# Side-chain changes in a minibinder against prefoldin subunit 3

A loop phenylalanine stood out in the binding site on prefoldin subunit 3 from Ochrophyta, a surface otherwise mostly helical, with a hydrophobic patch and a run of arginines. All structures and effects described here came from computer predictions, and none was confirmed by experiment.

Target sequence: MSSPDTALATNDSPDRDSRDAKALAEEADNTSLSMESVTDGKNARGIPIVKFVEDISAFADSFTPAASAELLIGAFSDLFSKFKAYEQNLSQKRLTFQEKIPEIEKSLALVNHLKKKKDEGESVVTRYNLADTIYTKAELDCSAGIVNLWLGANVMLEYTHDEAIELLSSKLENAKKEYDETTKDLAFTRNQIITAEVNISRIYNWDVRKKRASEV

Starting binder, 94 residues: MFEEIKFMFEFMKKFLRRILEDSDNPEDSEYFQFILQVFLSFMKFFVHLLSYLIKTGSLSDDELDILLDELEELFKLYIEAQEKIQEKQKKKNQ

Structure prediction before any mutation:
């Protein structure tokens, strides 16, 4: 998870004892409230839950001193920015697994085919990816029951057919699980972004109404 | 301008209330999510439009109070509708 440079809202350090209270107070006076003040804890996956502010006046008055609209908008805007960055990371992770799953399925199908041909005593001609940009045509001796698998980072290891099937099946199951979990996290994250956006808009309107009333 | 904005707010609230009252059709959830994205964009636009109308003095205090109250209700209905659509999607995936 990446954070903006104004990491005050991403500073998850435990509350310090009283000797650090002055430093924390000065940091809080800078530009924003802490992330804890605008969230309702975390979900089961550790993703913060953005607070929906039911009554803005009451929420502002719950701070000492009472929080300005500028301070509240700043806090939810910082949170929005962090969630947008996290959303982008989740979207990329999801895409990565979406692309990886068919590759694993193809490799698993190939190894199953090679095992079948070994049982029939035949040779198989296929292409191996020796690097991302280079591959060559090779004839495999299926009677030995060995395949070389690309593991990434330019590493290729030798496996029996049954070892390769077990490894690839495990990798496929994990990739599908990661895809599903990431999809759920993405939906949750998008709802938090919406709650932050709604709060920002409502606080802006509250401030506009407040300022107009004071000009009478 | 006040009547046009108020009409748009009433239209959007009516639609959101339909979403809240519709409990049974999971296939509509993609359609409703698209509409909710459009509505969020409109509501943010209206925040800025109201700010502009305040700066130019184009609305009376009474008109502004009415529209801000309506927009606040609209945001609350929106959050409720969004939560309901997420609940439908969880049930569809079960």
């Amino acid at each position: 998870m990446s954070s903006p440079d104004t990491a005050l809202a991403t500073n998850d350090s435990p509350d310090r004892d009283s000797r650090d209270a002055k430093a924390l107070a000065e940091e809080a006076d800078n530009t924003s409230l802490s992330m804890e003040s605008v969230t309702d804890g975390k979900n089961a996956r550790g993703i913060p839950i953005v607070k929906f502010v039911e009554d803005i006046s009451a929420f502002a008055d719950s701070f000492t001193p009472a929080a300005s609209a500028e301070l509240l908008i700043g806090a939810f805007s910082d949170l929005f920015s962090k969630f947008k960055a996290y959303e982008q990371n989740l979207s990329q992770k999801r895409l990565t697994f979406q692309e990886k799953i068919p590759e694993i399925e193809k490799s698993l199908a190939l190894v199953n085919h090679l095992k079948k041909k070994k049982d029939e005593g035949e040779s198989v001609v296929t292409r191996y990816n020796l690097a991302d940009t280079i591959y060559t045509k090779a004839e495999l001796d299926c009677s030995a029951g060995i395949v070389n698998l690309w593991l990434g980072a330019n590493v290729m290891l030798e496996y029996t057919h049954d070892e390769a099937i077990e490894l690839l099946s495990s990798k496929l199951e994990n990739a599908k699980k990661e895809y599903d979990e990431t999809t759920k996290d993405l939906a949750f994250t998008r709802n938090q972004i919406i709650t932050a956006e709604v709060n920002i808009s409502r606080i802006y309107n509250w401030d506009v109404r407040k300022k107009r009333a004071s000009e009478v | 301008m006040f009547e046009e904005i108020k009409f748009m707010f009433e239209f959007m609230k009516k639609f959101l209330r339909r979403i809240l009252e519709d409990s049974d059709n999971p296939e509509d959830s993609e359609y409703f999510q698209f509409i909710l994205q459009v509505f969020l964009s409109f509501m943010k636009f209206f925040v800025h439009l109201l700010s502009y109308l305040i700066k130019t003095g184009s609305l009376s205090d009474d008109e502004l109070d009415i529209l801000l109250d309506e927009l606040e209700e609209l945001f609350k209905l929106y959050i409720e509708a969004q939560e309901k659509i997420q609940e439908k999607q969880k049930k569809k995936n079960q």

The binder's third helix ran along the target from Asn191 to Arg212, passing that phenylalanine, Phe52. Its second helix met target Glu197, Tyr204, Asn205 and Val208. Each variant was made from, and compared with, the best design so far.

## 1. L40S+I79S

Binder Leu40, in helix 2, grazed target Ile194, Glu197 and Val198, while Ile79, in helix 3, packed against Phe52 and Val198. Predicted binding was far weaker, and the complex could not be modelled reliably. Small, polar serines probably covered the hydrophobic patch poorly, though neither change was tested alone.

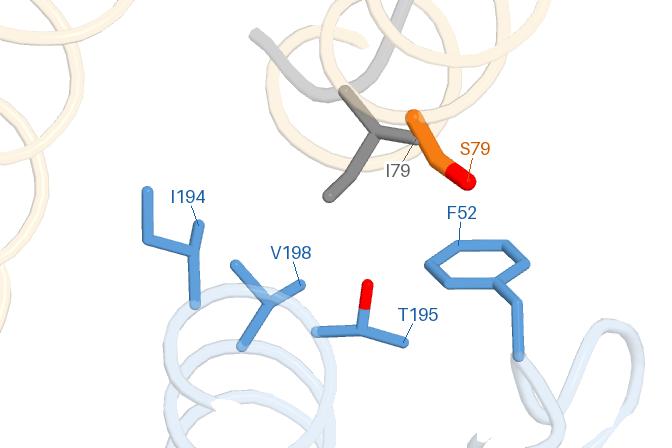
I79S beside target Phe52, Ile194, Thr195 and Val198, with the old side chain gray, the new one orange and target residues blue. Throughout, dashed lines are the polar contacts of just the one model drawn; the description keeps to bonds found in a majority of the models.

## 2. F75L+Q82M

In binder helix 3, Phe75 lay against target Val198, Ser201 and Arg202, and Gln82 touched Ile194 and hydrogen-bonded to Asn191. The pair was predicted to be very harmful, leaving no dependable binding position. Losing the broad ring, the polar amide or both could have been responsible.

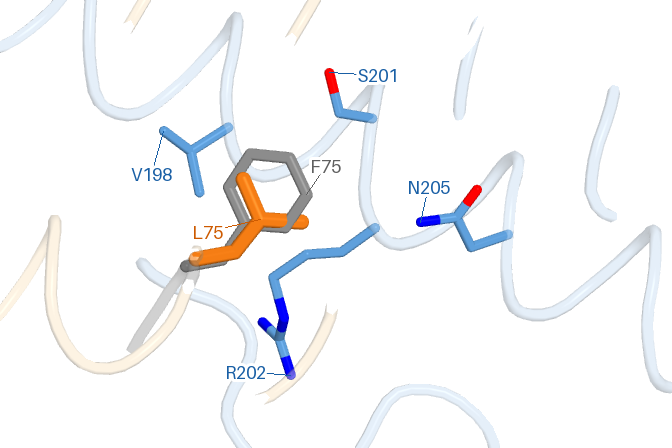
F75L with target Val198, Ser201, Arg202 and Asn205.

## 3. D65E

Binder Asp65, in helix 3, made a salt bridge and a backbone hydrogen bond with target Arg209. The change was predicted to be harmless but brought no gain, and was not kept. Glutamate lost the hydrogen bond and retained the salt bridge, suggesting that charge mattered more than length.

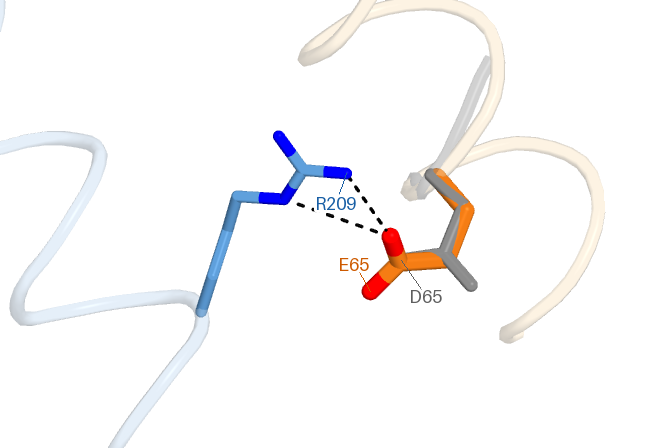
D65E with target Arg209.

## 4. M8R+Q86L

Binder Met8, in helix 1, had no consistent target contact; Gln86, late in helix 3, touched and hydrogen-bonded to target Asn191. Predicted binding was stronger, and this became the best design so far. Leu86 packed against Ala187 and Asn191, while binder Ile54 gained contact with Arg212 and Ile79 with Thr195. Arg8 stayed off the interface, so leucine's nonpolar packing was the likelier cause, although it was not isolated.

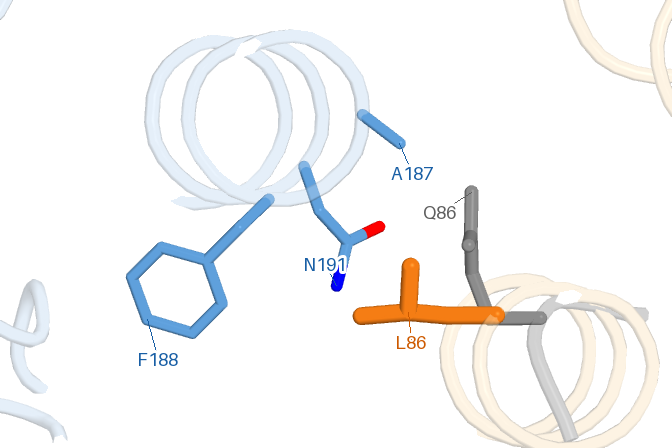
Q86L with target Ala187, Phe188 and Asn191.

## 5. L64D+K76D

In binder helix 3, Leu64 brushed target Arg212, and Lys76 rested on Phe52 near the like-charged Arg202. This variant was expected to be a much weaker binder. Asp64 paired with Arg212, but binder Asp61 and Asp65 lost their salt bridges, and Ile79 left Thr195. Asp76 scarcely reached Phe52. Crowded negative charges or the loss of lysine's long nonpolar stem may have outweighed the new pairing.

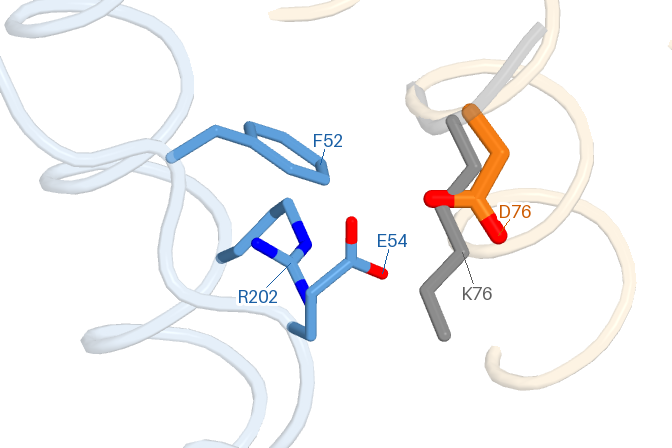
K76D with target Phe52, Glu54 and Arg202.

## 6. I79T

Binder Ile79 now contacted target Phe52, Thr195 and Val198. With threonine, predicted binding was much weaker. Of those partners only Phe52 remained, although binder Tyr78 picked up Val198. Threonine branches like isoleucine but is smaller and polar, so it probably underfilled this hydrophobic space.

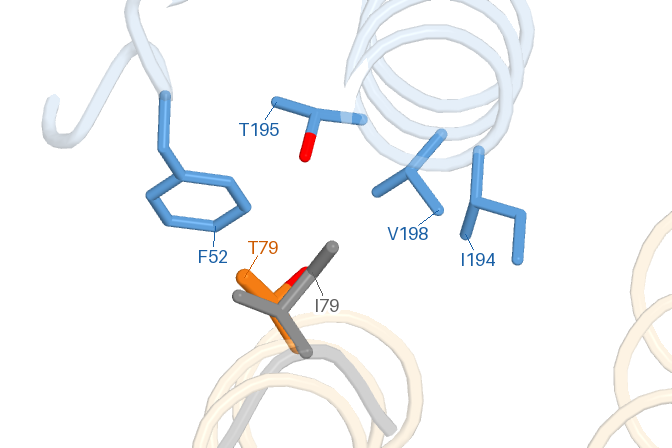
I79T with target Phe52, Ile194, Thr195 and Val198.

## 7. D65K+I79Y

Binder Asp65 paired with target Arg209, and Ile79 sat among Phe52, Thr195 and Val198. Together the changes were predicted to be severely harmful, and no credible complex emerged. Lysine could have repelled Arg209, and tyrosine may have been too bulky; their effects could not be separated.

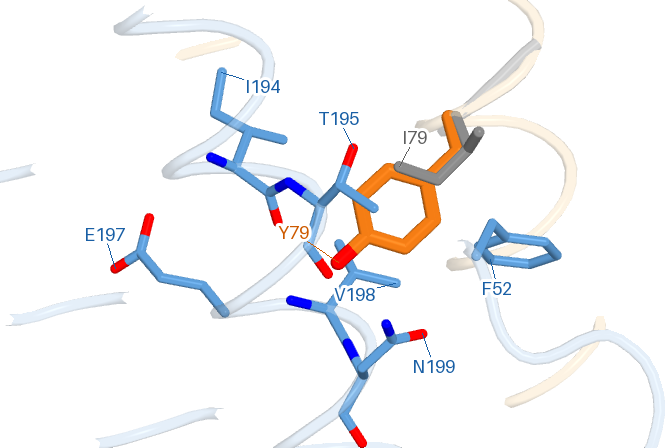
I79Y, superposed on the earlier pose, with target Phe52, Ile194, Thr195, Glu197, Val198 and Asn199.

## 8. E72K+E83Q

In binder helix 3, Glu72 lay against target Arg202 in a salt bridge, whereas Glu83 only skimmed Asn191. Predicted binding became far weaker, with the binder's placement uncertain. Reversing the charge beside Arg202 was the more plausible cause, but a contribution from Gln83 could not be excluded.

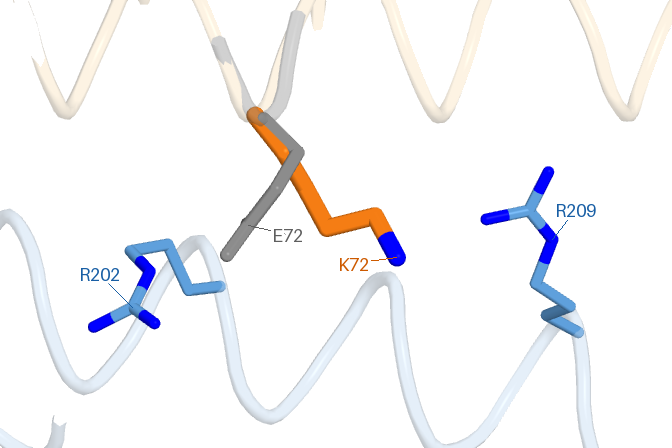
E72K, superposed on the earlier pose, with target Arg202 and Arg209.

## 9. E72Q

Here binder Glu72, the partner of target Arg202, became its neutral amide. The result was expected to be a weaker binder. Gln72 hydrogen-bonded to Arg202 and touched Phe52 and Val198, but the binder shifted, separating its Val47 from target Asn205 and its Ile54 from Arg212. A hydrogen bond apparently could not replace the charge pair.

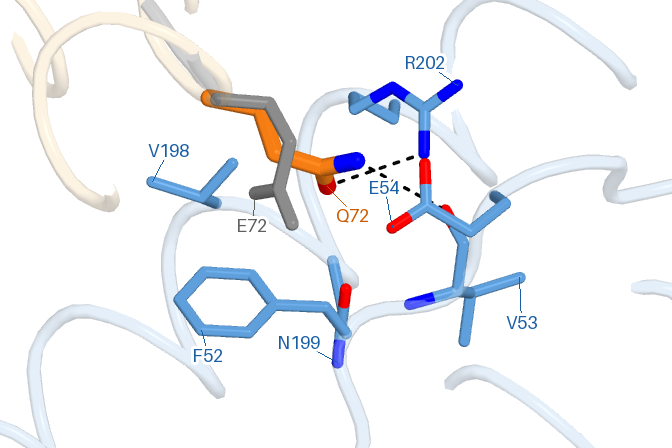
E72Q, with the old binder superposed on the new pose, near target Phe52, Glu54, Val198 and Arg202.

## 10. E72F

An aromatic ring replaced the binder carboxylate that paired with target Arg202. The change was predicted to be very harmful. Phe72 contacted Phe52, Glu54, Val198 and Arg202, with the binder in a different pose. Broader packing did not compensate, consistent with a need for negative charge here.

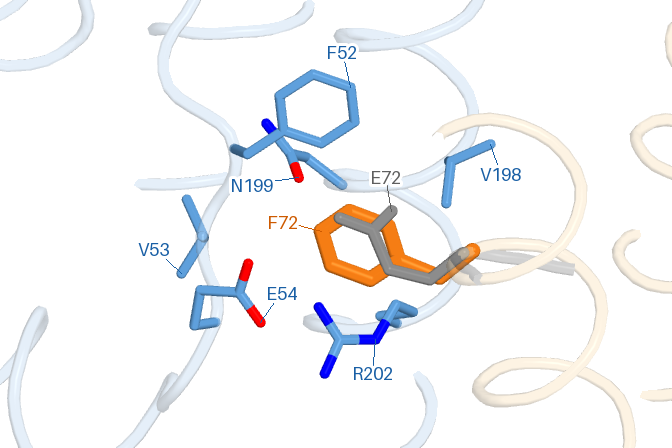
E72F, with the old binder superposed on the new pose, near target Phe52, Glu54, Val198 and Arg202.

## 11. S51P+D69R

Binder Ser51, in helix 2, touched and hydrogen-bonded to target Tyr204; Asp69, in helix 3, formed a salt bridge with Arg209. Predicted binding was much weaker, and no trustworthy arrangement was found. Proline lacks the hydroxyl and tends to disrupt helices, while arginine would face another positive charge. Either might have sufficed.

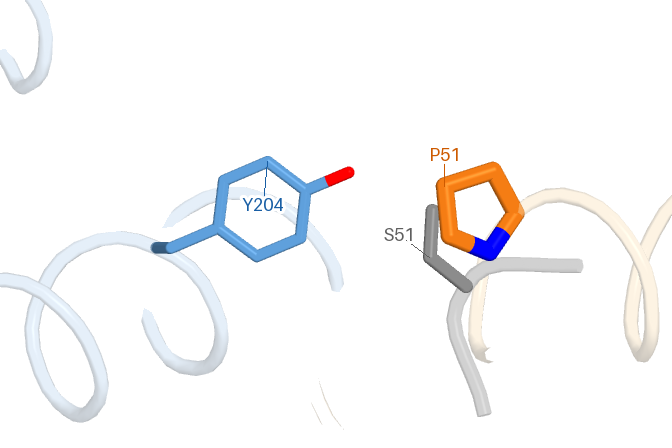
S51P, superposed on the earlier pose, with target Tyr204.

## 12. I79N

Binder Ile79, nestled against target Phe52, Thr195 and Val198, became asparagine. A far weaker binder was expected from this change. Asn79 kept only Phe52, and the binder moved: its Ser51 lost the hydrogen bond to Tyr204, Gln82 left Ile194, and Leu86 left Ala187. As with threonine, a polar group seemed ill suited to this patch.

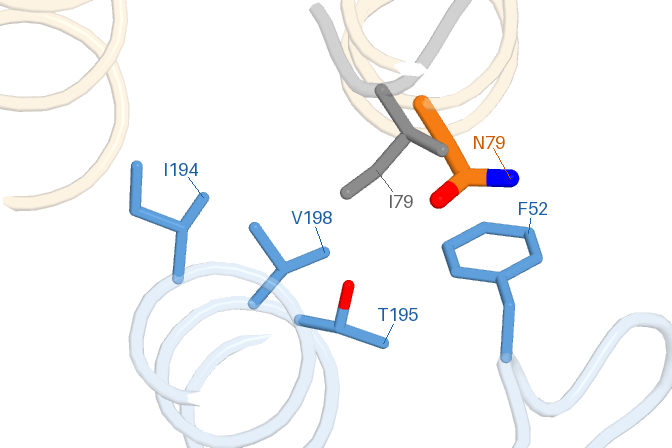
I79N with target Phe52, Ile194, Thr195 and Val198.

## 13. M12F

Binder Met12, in helix 1, made no lasting contact with the target. Phenylalanine was predicted to be harmful. It also stayed off the interface, though binder Ile54 lost contact with target Arg212. The contacts offered no clear explanation; altered packing within the binder was one possibility.

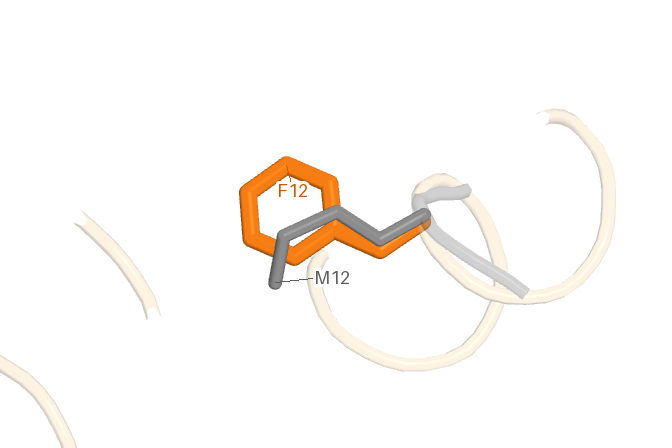
M12F, with the old binder superposed on the new pose and no target residue close enough to draw.

## 14. E83N

Binder Glu83, in helix 3, lay just within reach of target Asn191. The change was predicted to be helpful and joined M8R+Q86L in the best design so far. Asn83 hydrogen-bonded to Asn191, probably because its shorter, neutral amide was well placed to meet the target's amide.

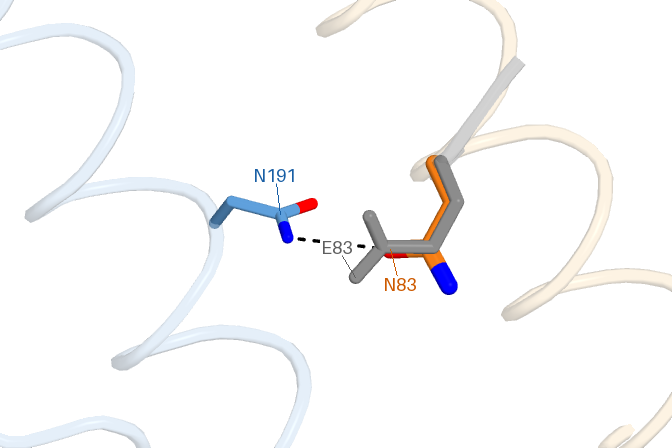
E83N with target Asn191.

## 15. E10R

Binder Glu10, in helix 1, had no regular target partner. Predicted binding was essentially unchanged, and the change was not retained. Arg10 likewise made no steady contact, so the charge reversal was presumably too remote to matter.

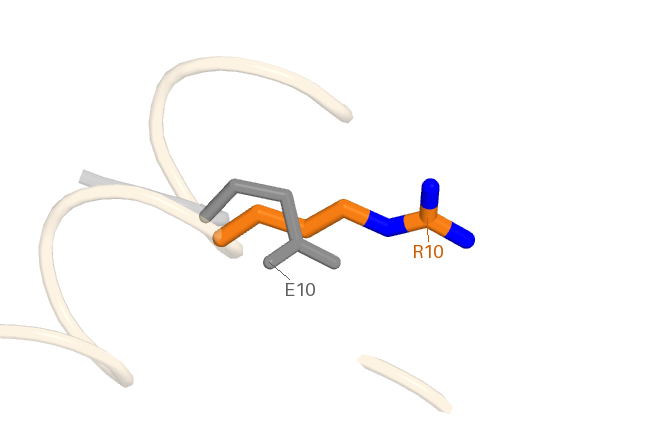
E10R, with no target residue close enough to draw.

## 16. F2Y+L20I

Binder Phe2 and Leu20, both in helix 1, lay outside the interface. The pair was predicted to be harmless, with no benefit, and was not carried forward. Neither new residue engaged the target, as might be expected of conservative changes away from the site.

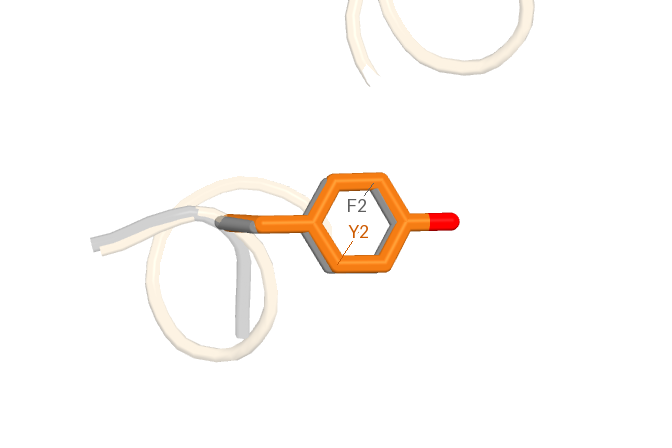
F2Y, with no target residue close enough to draw.

## The best design and the target's preferences

The best design overall was variant 14, carrying M8R+E83N+Q86L, with predicted binding far stronger than at the start and a confidently modelled interface.

Final sequence: MFEEIKFRFEFMKKFLRRILEDSDNPEDSEYFQFILQVFLSFMKFFVHLLSYLIKTGSLSDDELDILLDELEELFKLYIEAQNKILEKQKKKNQ

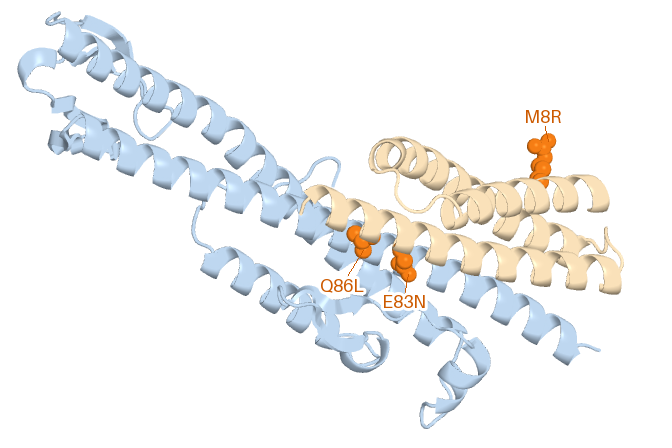
The final complex, with the target pale blue, the binder pale orange and side chains that differ from the start as orange spheres.

At the centre, the predictions favored a medium-sized hydrophobic side chain, isoleucine, at binder position 79, against target Phe52, Thr195 and Val198. Binder Phe75, Lys76 and Tyr78 supplied the surrounding packing. Toward the end of helix 3, they favored asparagine at 83 for a hydrogen bond to target Asn191 and, with less certainty, leucine at 86 against Ala187, Phe188 and Asn191.

Along the target's arginines, they favored acidic partners, most clearly binder Glu72 for Arg202. Asp65 and Asp69 met Arg209, with glutamate also tolerated at 65, and Asp61 met Arg212. Binder helix 2 contributed a salt bridge from Lys44 to target Glu197, a hydrogen bond from Ser51 to Tyr204, and nonpolar packing through Val47 and Ile54, none tested individually.

The predictions argued against smaller polar residues at binder position 79, removal of the charge at 72, and phenylalanine at 12. Paired changes also cautioned against positive charges facing the arginines, proline in helix 2, tyrosine at 79, a smaller residue at 75 and extra aspartates at 64 and 76.